# Substitutions in an antibody Fv against a MerR family regulator

The modelled surface under this antibody Fv was a patch of helices and adjoining loops, where proline, methionine and leucine side chains lay among polar and charged groups. It belonged to a MerR family transcriptional regulator from Actinomycetes.

Target: MAVASELTGVNPPMLRAYEAKGLITPHRTAGGTRRYSADDIADVNRISDLLDEGLNLAGVEAVLDLEEQNRALRAENDRLRKGPQTRDQDGDSDGDSDGD

Starting Fv: VH: QVQLPESGPRLVKPSETLSLTCSVSGESISTSNLIWTWIRQHPGKGLEWIGNILTNGQTNYSPSLKTRLTISIDTSKNQFYLRLNSATAADTAVYYCARSYVYKGRKYYQFGGLDVWGQGTTVTVSS VL: DIVMTQSPLSLPVTPGEPASISCRSSQSLTDPLEFSFLDWYLQKPGQSPQLLIYLADLRDSGVPDRFSGSGSGTYFTLKISRVEAEDVGVYYCMQSLQTPATFGQGTKVEIK

In silico complex, binder last:
């Protein structure tokens, strides 16, 4: 909690508010203490930026969802480019069938 | 644990200055995004917000007290202070210091709940 | 100044039964970002106030889950699902949307 608050500049009561609104889901230790991952820290910073721009909580949630979808599509696009690019660079040279 | 003991004279004569100290322990008063607040409670009455000070020195004062009120901070001593000039019997109360958080992502003058309170100190203004 | 009005001002309770306190503000406490700047405090006999609920519905750390807050706009409610003997004292709502922050008059909860 204190480390996450220092890294994000978001005070502990507000970190709990974000969690209560479902915007972040930090892990809990066996003792119930919250642990914030690097991804959680990034999410908190993004939530804070969006709130500062004037979005309400519903808008913040929508933007975060769209940003996650965008990341997934870009990752899939990169995978498809690497696959076809590797395959297409061989071209038709295999069609020569030098017998070997 | 964070603790906020109040201290100062228990008896103040009318027209003199009421001066109180809040000593912060268990955390640094310089911690960013914190607000240091004075609250009072008149005998048999409810709570009254007096004012606050942010770590950067910015203050907000109750309009009814503003002309007599000074709140200040000394980071080297980890303390913040209340001065109320020209005391009258109407200033007799229990005085509390309390901590709250600035709400990041919004104007910093909005604050969260007062989650740590001192034990309170009784000040009587009597001739 | 935003005027905060609590009801009831006195609330005798039987342990084990539910209790409810309301707080009405003269202006909306809900901002365009849908946060409501309304806290609830308990002052037990002879003690300093302690925070129970902040931002209308969030429990402070260590506050039992029998306490819950709700409401928005100008009307807010604190509920105690099962009152315990240790819950006696004076309950205050407070708004922090505007300076000066202002408290309700208090609701004295006592065992009947």
């Amino acid at each position: 909690m204190a480390v996450a608050s220092e890294l994000t500049g978001v005070n502990p009561p507000m970190l709990r508010a974000y969690e209560a609104k479902g915007l972040i889901t930090p892990h809990r230790t066996a003792g119930g203490t919250r642990r914030y991952s690097a991804d959680d820290i990034a999410d908190v910073n993004r939530i804070s930026d969006l709130l500062d721009e004037g979005l309400n909580l519903a808008g913040v949630e929508a933007v975060l969802d769209l940003e996650e979808q965008n990341r997934a599509l870009r990752a899939e696009n990169d995978r498809l480019r690497k696959g076809p690019q590797t395959r297409d660079q061989d071209g038709d040279s295999d069609g020569d069938s030098d017998g070997d | 644990q964070v603790q906020l003991p109040e201290s100062g004279p228990r008896l103040v004569k009318p027209s003199e200055t009421l001066s109180l100290t809040c000593s912060v322990s268990g955390e640094s008063i310089s911690t960013s995004n914190l607000i240091w607040t004075w609250i009072r409670q008149h005998p048999g009455k409810g709570l009254e917000w007096i004012g606050n000070i942010l770590t950067n020195g910015q203050t907000n004062y109750s309009p009814s007290l503003k002309t007599r009120l000074t709140i200040s901070i000394d980071t080297s001593k980890n303390q913040f202070y209340l001065r109320l000039n020209s005391a009258t019997a109407a200033d007799t109360a229990v005085y509390y210091c309390a901590r709250s958080y600035v709400y990041k992502g919004r104007k910093y003058y909005q604050f969260g709940g007062l989650d740590v309170w001192g034990q309170g100190t009784t000040v009587t203004v009597s001739s | 100044d935003i005027v905060m009005t609590q009801s009831p001002l006195s609330l005798p309770v039987t342990p084990g039964e539910p209790a409810s306190i309301s707080c009405r503000s003269s202006q909306s406490l809900t901002d365009p970002l849908e946060f409501s700047f309304l806290d609830w405090y308990l002052q037990k006999p002879g003690q300093s106030p302690q925070l129970l609920i902040y931002l209308a519905d969030l429990r402070d750390s260590g506050v039992p889950d029998r306490f819950s807050g709700s409401g928005s706009g100008t009307y807010f409610t604190l509920k105690i699902s099962r009152v315990e003997a240790e819950d006696v004292g004076v309950y205050y709502c407070m708004q922090s949307l505007q300076t000066p922050a202002t408290f309700g008059q208090g609701t004295k909860v006592e065992i009947k």

All structures and binding outcomes here were computed rather than measured. Binder residues are marked HC (heavy chain) or LC (light chain), and unmarked residues are the target's. Numbering runs sequentially along each chain.

## LC P32A and E34D

In CDR-L1, LC Pro32 grazed the target's Asn56, while LC Glu34 lay against it and formed a hydrogen bond. Judged against the starting design, the variant's predicted hold was neither firmer nor looser, so the start remained the current lead.

LC Ala32 still brushed Asn56, and the shorter LC Asp34 kept the packing without the hydrogen bond, suggesting that this bond contributed little.

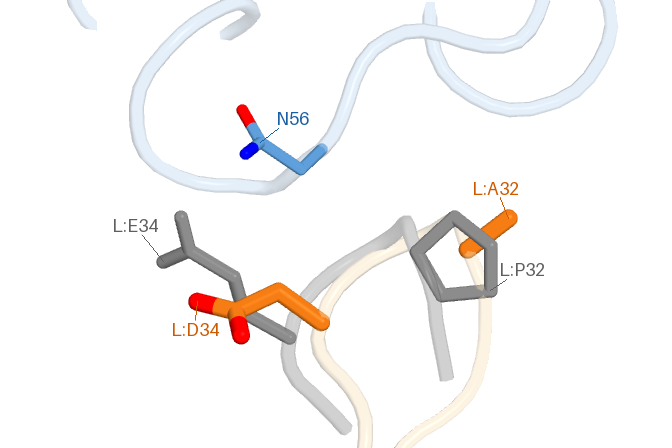
LC E34D and P32A beside Asn56, with old side chains in gray, new ones in orange and the target in blue. In every panel, a dashed line is a polar contact in that particular model; the text goes by what most predictions agree on, which may be fewer bonds.

## HC G105K with LC Y54R, L55V and S61T

The framework residue LC Tyr54 rested on Pro13 and hydrogen-bonded to its backbone. The other contacts were glancing: HC Gly105 with Asp52, LC Leu55 with Met14 and Ala17, and LC Ser61 with Arg16. The modelled interface after these substitutions was plausibly less stable.

The variant could not be placed reliably. Aromatic rings pack well against proline, so losing the tyrosine was one possible cause.

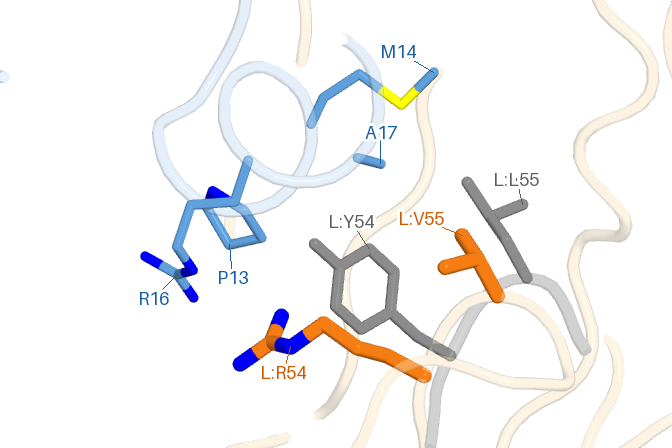
LC Y54R and L55V near Pro13, Met14, Arg16 and Ala17.

## LC L33V and L55P

LC Leu33 leaned on the target loop at Gly54 and Leu55, while LC Leu55 skimmed Met14 and Ala17. Checked in silico, the pair looked like a downgrade.

No dependable binding geometry emerged. Valine may have fallen short of the loop, or proline may have distorted CDR-L2.

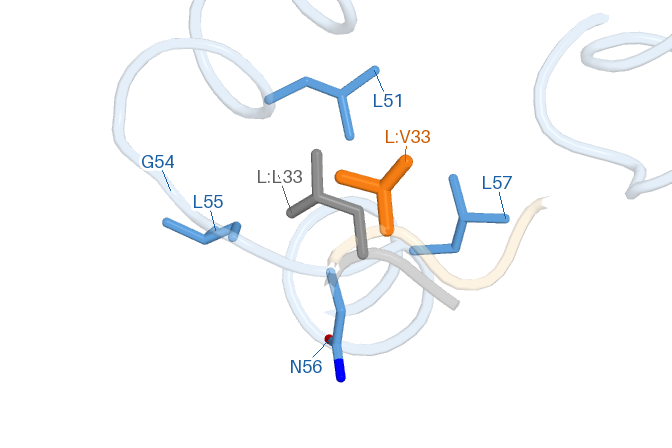
LC L33V near the target's Leu51, Gly54, Leu55 and Leu57.

## HC Y103F and K104S with LC F35W and L58W

In CDR-H3, HC Tyr103 touched Met14 and HC Lys104 touched Gly9. LC Phe35 sat among Met14, Leu51 and Leu57, and LC Leu58 covered Ala17. The computed verdict was a loss.

The new contacts were uncertain. Two tryptophans might have crowded the interface, though neither was tested alone.

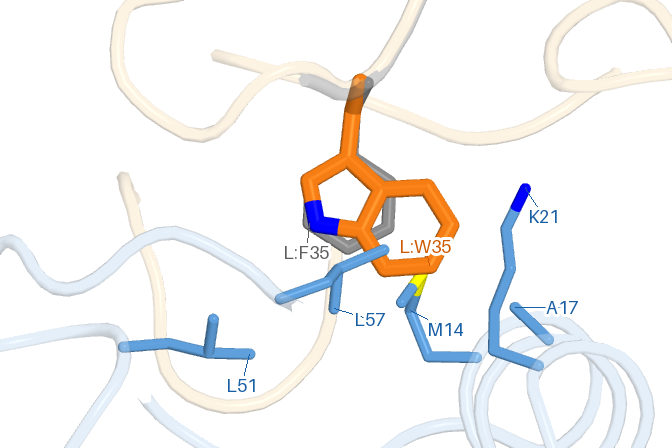
LC F35W laid onto the earlier pose, near Met14, Leu51 and Leu57.

## HC N33L and R106K

HC Asn33 in CDR-H1 hydrogen-bonded to the backbone of Gly9, and HC Arg106 just reached Asp52. Against the current lead, this variant's predicted hold was firmer, and both substitutions were carried forward.

HC Leu33 packed against Gly9 and Asn11, whereas HC Lys106 made no lasting contact. Glycine leaves the target backbone accessible, so covering it with leucine may have been worth more than a hydrogen bond that competes with water. The two substitutions were not separated, however.

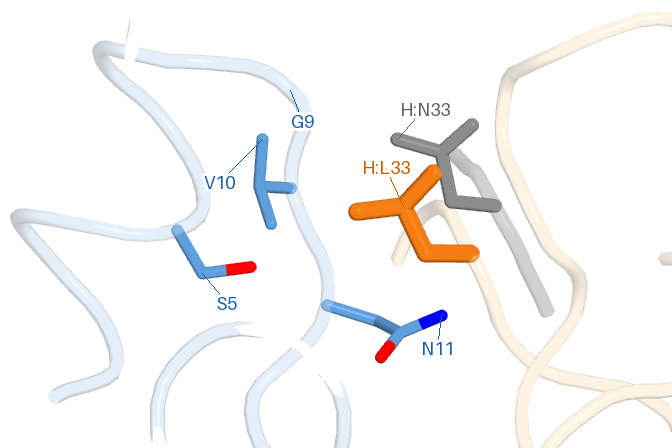
HC N33L beside Ser5, Gly9, Val10 and Asn11.

## HC Y101L, K104S and F111Y with LC E34N

HC Tyr101 spanned Asn11, Pro12 and Pro13, and LC Glu34 hydrogen-bonded to Asn56. HC Lys104 and HC Phe111 had no consistent partners in this lead. The variant's interface was predicted to be less stable.

HC Ser104 gained hydrogen bonds to Asn11, but HC Leu101 reached only Pro13 and HC Leu33 lost Asn11. LC Asn34 merely grazed Asn56 and Leu57, and HC Tyr111 stayed unengaged. The new bonds apparently did not repay the lost contacts.

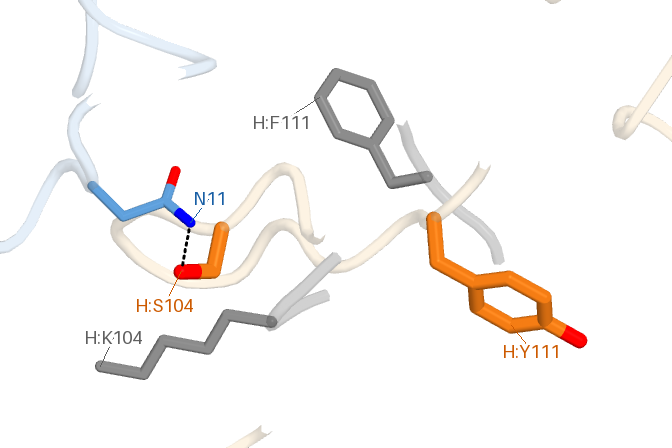
HC K104S and F111Y with Asn11, the old binder laid onto the new pose.

## HC F111Y with LC F35N

HC Phe111 made no regular contact, while LC Phe35 lay against Met14 and Leu57. In silico, the variant looked like a large downgrade.

It found no convincing placement. A polar amide between two hydrophobic side chains seemed the likelier problem, since burial would cost it its bonds to water.

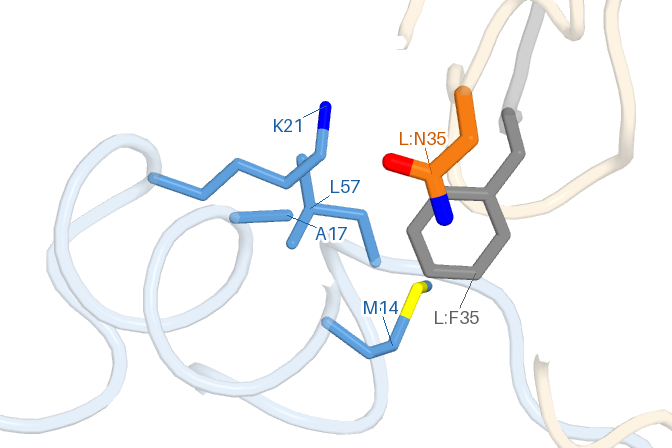
LC F35N near Met14, Ala17, Lys21 and Leu57.

## HC L33K, Y103K and K107H with LC Y54W

HC Leu33 covered Gly9 and Asn11, HC Tyr103 met Met14, and LC Tyr54 rested on Pro13. HC Lys107 had no stable partner. The predicted verdict was a heavy loss.

The complex was too uncertain to interpret. Charges at two packing positions could have been costly, as could the larger ring beside Pro13.

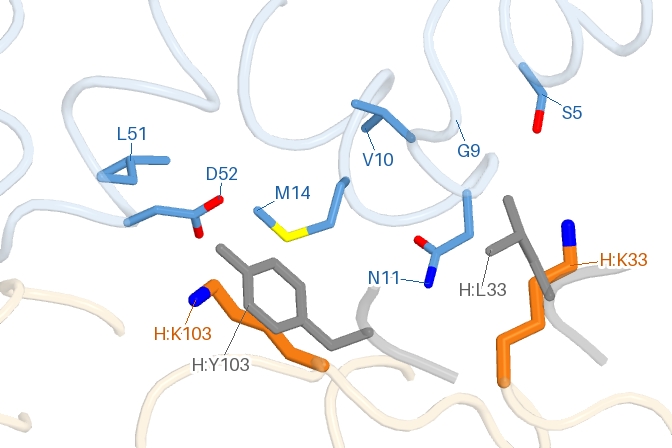
HC L33K and Y103K near Gly9, Asn11 and Met14.

## LC E34T and F35V

These substitutions replaced LC Glu34, bonded to Asn56, and LC Phe35, seated on Met14 and Leu57. Relative to the current lead, the expected hold was looser.

No trustworthy pose came back. Valine was hydrophobic but perhaps too small, and adjacent beta-branched residues may have strained CDR-L1.

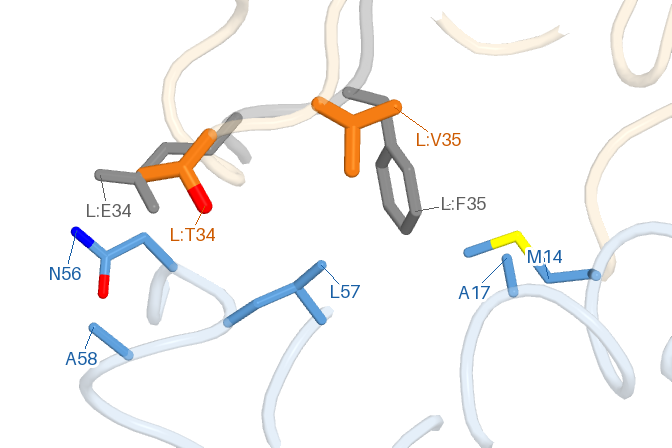
LC E34T and F35V near Met14, Asn56 and Leu57.

## HC Y103H with LC F35I

HC Tyr103 and LC Phe35 both pressed on Met14, with the latter also touching Leu57. The modelled interface after this pair was far more stable, and the variant became the current lead.

The Fv shifted on the target. LC Ile35 settled against Met14, Ala17 and Tyr18, while HC His103 only brushed Asn11. LC Leu33 gained Tyr18, and LC Pro32 now packed against Asn56 and formed a main-chain hydrogen bond with Leu57. Trimming two large side chains may have let CDR-L1 seat more closely, although the credit belonged to the pair.

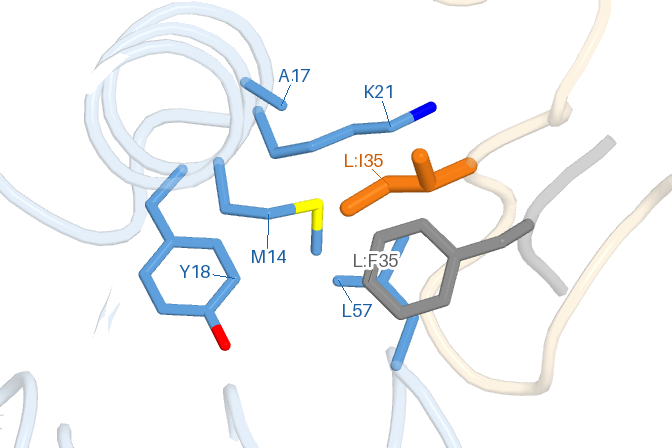
LC F35I among Met14, Ala17, Tyr18, Lys21 and Leu57.

## LC L33W and Y54E

LC Leu33 now occupied a hydrophobic pocket formed by Tyr18, Leu51, Leu57 and Val60, and LC Tyr54 remained on Pro13. The computational check pointed to a major downgrade.

No reliable complex was obtained. Tryptophan may have overfilled the pocket, and glutamate would have offered Pro13 a charge in place of a ring.

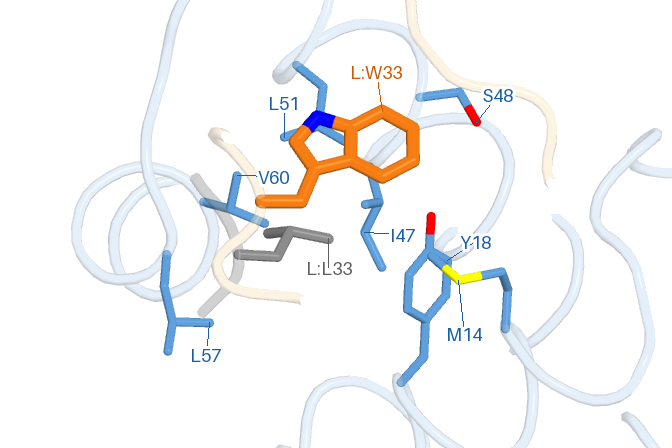
LC L33W laid onto the earlier pose, among Tyr18, Leu51, Leu57 and Val60.

## HC V102S with LC P32G

HC Val102 made a backbone hydrogen bond to Asn11. LC Pro32 lay on Asn56 and bonded to the Leu57 backbone. The computed verdict was a large loss.

Both hydrogen bonds survived, but the packing on Asn56 disappeared. Glycine may also have loosened a loop that proline had held in shape, and a cost from the serine could not be excluded.

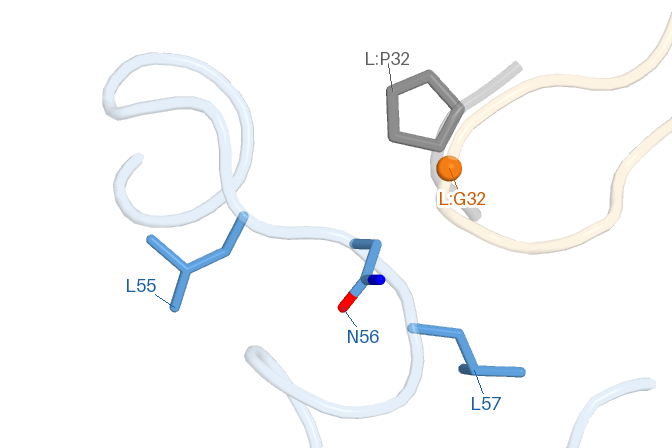
LC P32G beside the target's Leu55, Asn56 and Leu57.

## HC L33I and Y101L with LC P32A and Y54P

HC Leu33 contacted Ser5, Gly9 and Asn11, and HC Tyr101 covered Asn11 through Pro13. LC Pro32 met Asn56, and LC Tyr54 met Pro13. The variant's predicted hold was far looser than the current lead's.

Its position was unresolved. Disturbing several packing sites together probably hurt, and proline may have disrupted the framework.

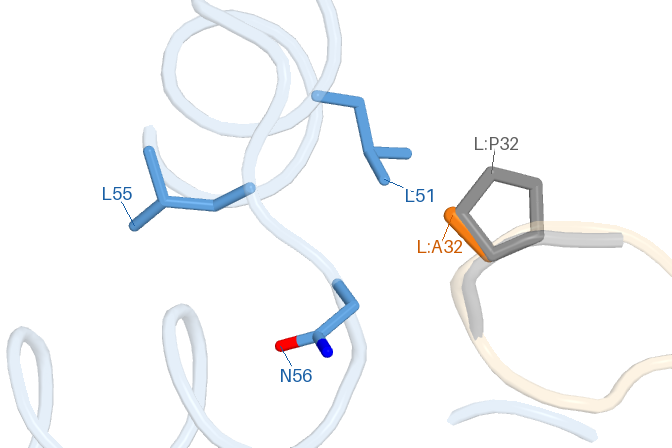
LC P32A near the target's Leu51, Leu55 and Asn56.

## HC L33K and Y101F with LC Y54L and L55M

HC Tyr101, LC Tyr54 and LC Leu55 converged on Pro13, while HC Leu33 lay over Ser5, Gly9 and Asn11. The resulting interface was expected to be much less stable.

Without a credible pose, contacts could not explain this. HC L33K had now appeared in two poor variants, but both also replaced LC Tyr54.

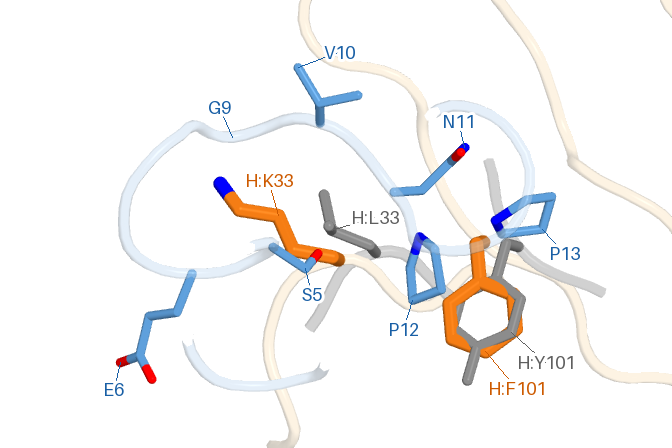
HC Y101F and L33K near Ser5, Gly9, Asn11, Pro12 and Pro13.

## LC P32L, E34Y, I35M and Y54W

LC Pro32 engaged Asn56 and Leu57, and LC Glu34 touched Leu57 and made a backbone hydrogen bond to Lys21. LC Ile35 sat on Met14, Ala17 and Tyr18, and LC Tyr54 on Pro13. Checked in silico, the set looked like a severe downgrade.

The binding mode was undetermined. Every replacement was longer or bulkier, which may have spoiled a close fit.

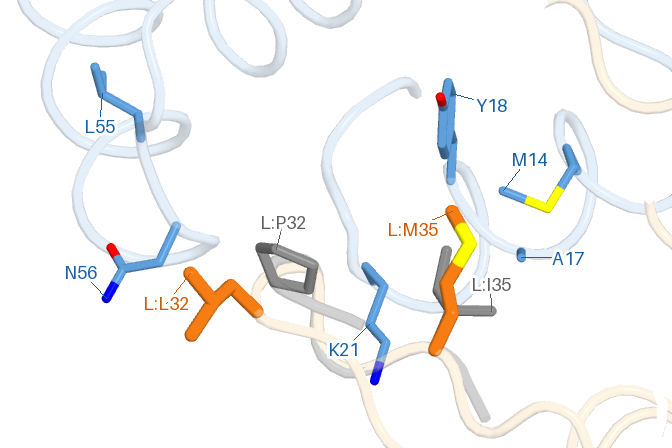
LC I35M and P32L laid onto the earlier pose, near Met14, Tyr18 and Asn56.

## HC N56S and G112I with LC L58F and S96G

LC Leu58 in CDR-L2 rested on Arg16 and Ala17, whereas HC Asn56, HC Gly112 and LC Ser96 had no persistent contacts. The predicted verdict was a gain, and all four substitutions entered the current lead.

HC Ile112 reached from CDR-H3 to Pro13 and Met14, LC Phe58 extended along the helix to Ala20, and HC His103 picked up Met14. HC Ser56 and LC Gly96 remained unengaged. Greater hydrophobic coverage of the helix was the likely reason, though no substitution was isolated.

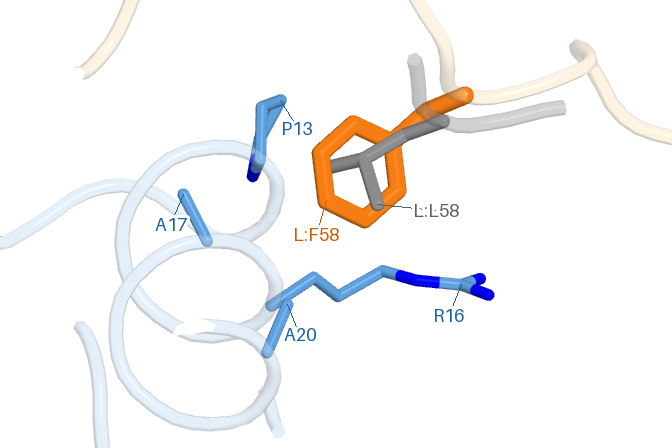
LC L58F beside Pro13, Arg16, Ala17 and Ala20.

## HC I29V and T55S

Neither HC Ile29 in CDR-H1 nor HC Thr55 in CDR-H2 consistently touched the target. The predicted hold was about the same, and the current lead was retained.

The replacements also made no lasting contact, so these conservative changes probably left the interface undisturbed.

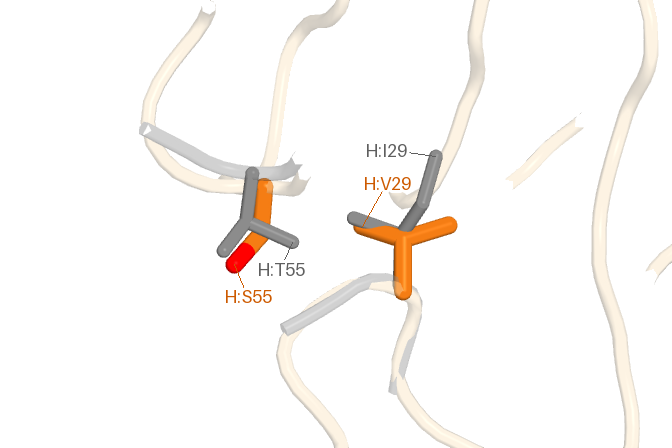
HC I29V and T55S, with no target residue close enough to draw.

## The resulting design and the target's preferences

The best design carried HC N33L, N56S, Y103H, R106K and G112I with LC F35I, L58F and S96G. It was predicted to bind far better than the start, with a confidently modelled interface.

Final Fv: VH: QVQLPESGPRLVKPSETLSLTCSVSGESISTSLLIWTWIRQHPGKGLEWIGNILTSGQTNYSPSLKTRLTISIDTSKNQFYLRLNSATAADTAVYYCARSYVHKGKKYYQFIGLDVWGQGTTVTVSS VL: DIVMTQSPLSLPVTPGEPASISCRSSQSLTDPLEISFLDWYLQKPGQSPQLLIYLADFRDSGVPDRFSGSGSGTYFTLKISRVEAEDVGVYYCMQGLQTPATFGQGTKVEIK

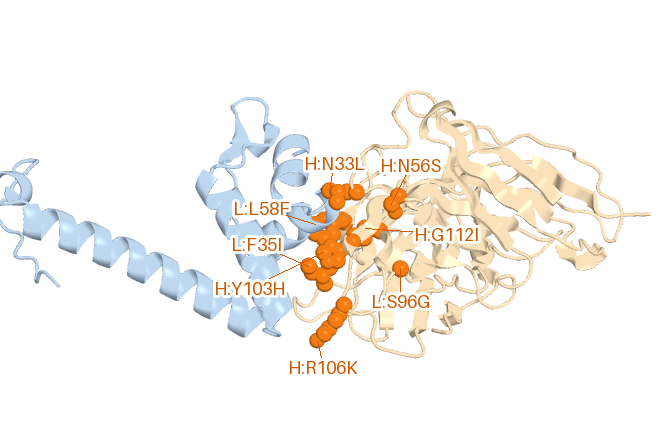
The final complex, with the target in pale blue, the binder in pale orange and side chains that differ from the start as orange spheres.

The predictions favored close, largely nonpolar coverage of the helix from Pro13 to Ala20. HC Tyr101, HC Ile112, LC Tyr54 and LC Leu55 surrounded Pro13, while HC His103, HC Ile112, LC Ile35 and LC Phe37 gathered around Met14. The ring of LC Phe58 covered Arg16, Ala17 and Ala20.

On one flank, they favored leucine at HC 33 over the Gly9 loop, alongside the backbone bond from HC Val102 to Asn11. On the other, they favored a rigid proline at LC 32 against Asn56 and a leucine at LC 33 among Tyr18, Leu23, Leu51, Leu57 and Val60.

They disfavored variants that replaced HC Tyr101 or LC Tyr54, put lysine at HC 33 or HC 103, placed glycine at LC 32, or introduced tryptophan into the interface. At LC 35, variants with asparagine, valine, methionine or tryptophan all lost ground. Because substitutions always came in groups, these preferences were inferences, but they pointed toward hydrophobic side chains sized to their sites and a well-supported CDR-L1 backbone.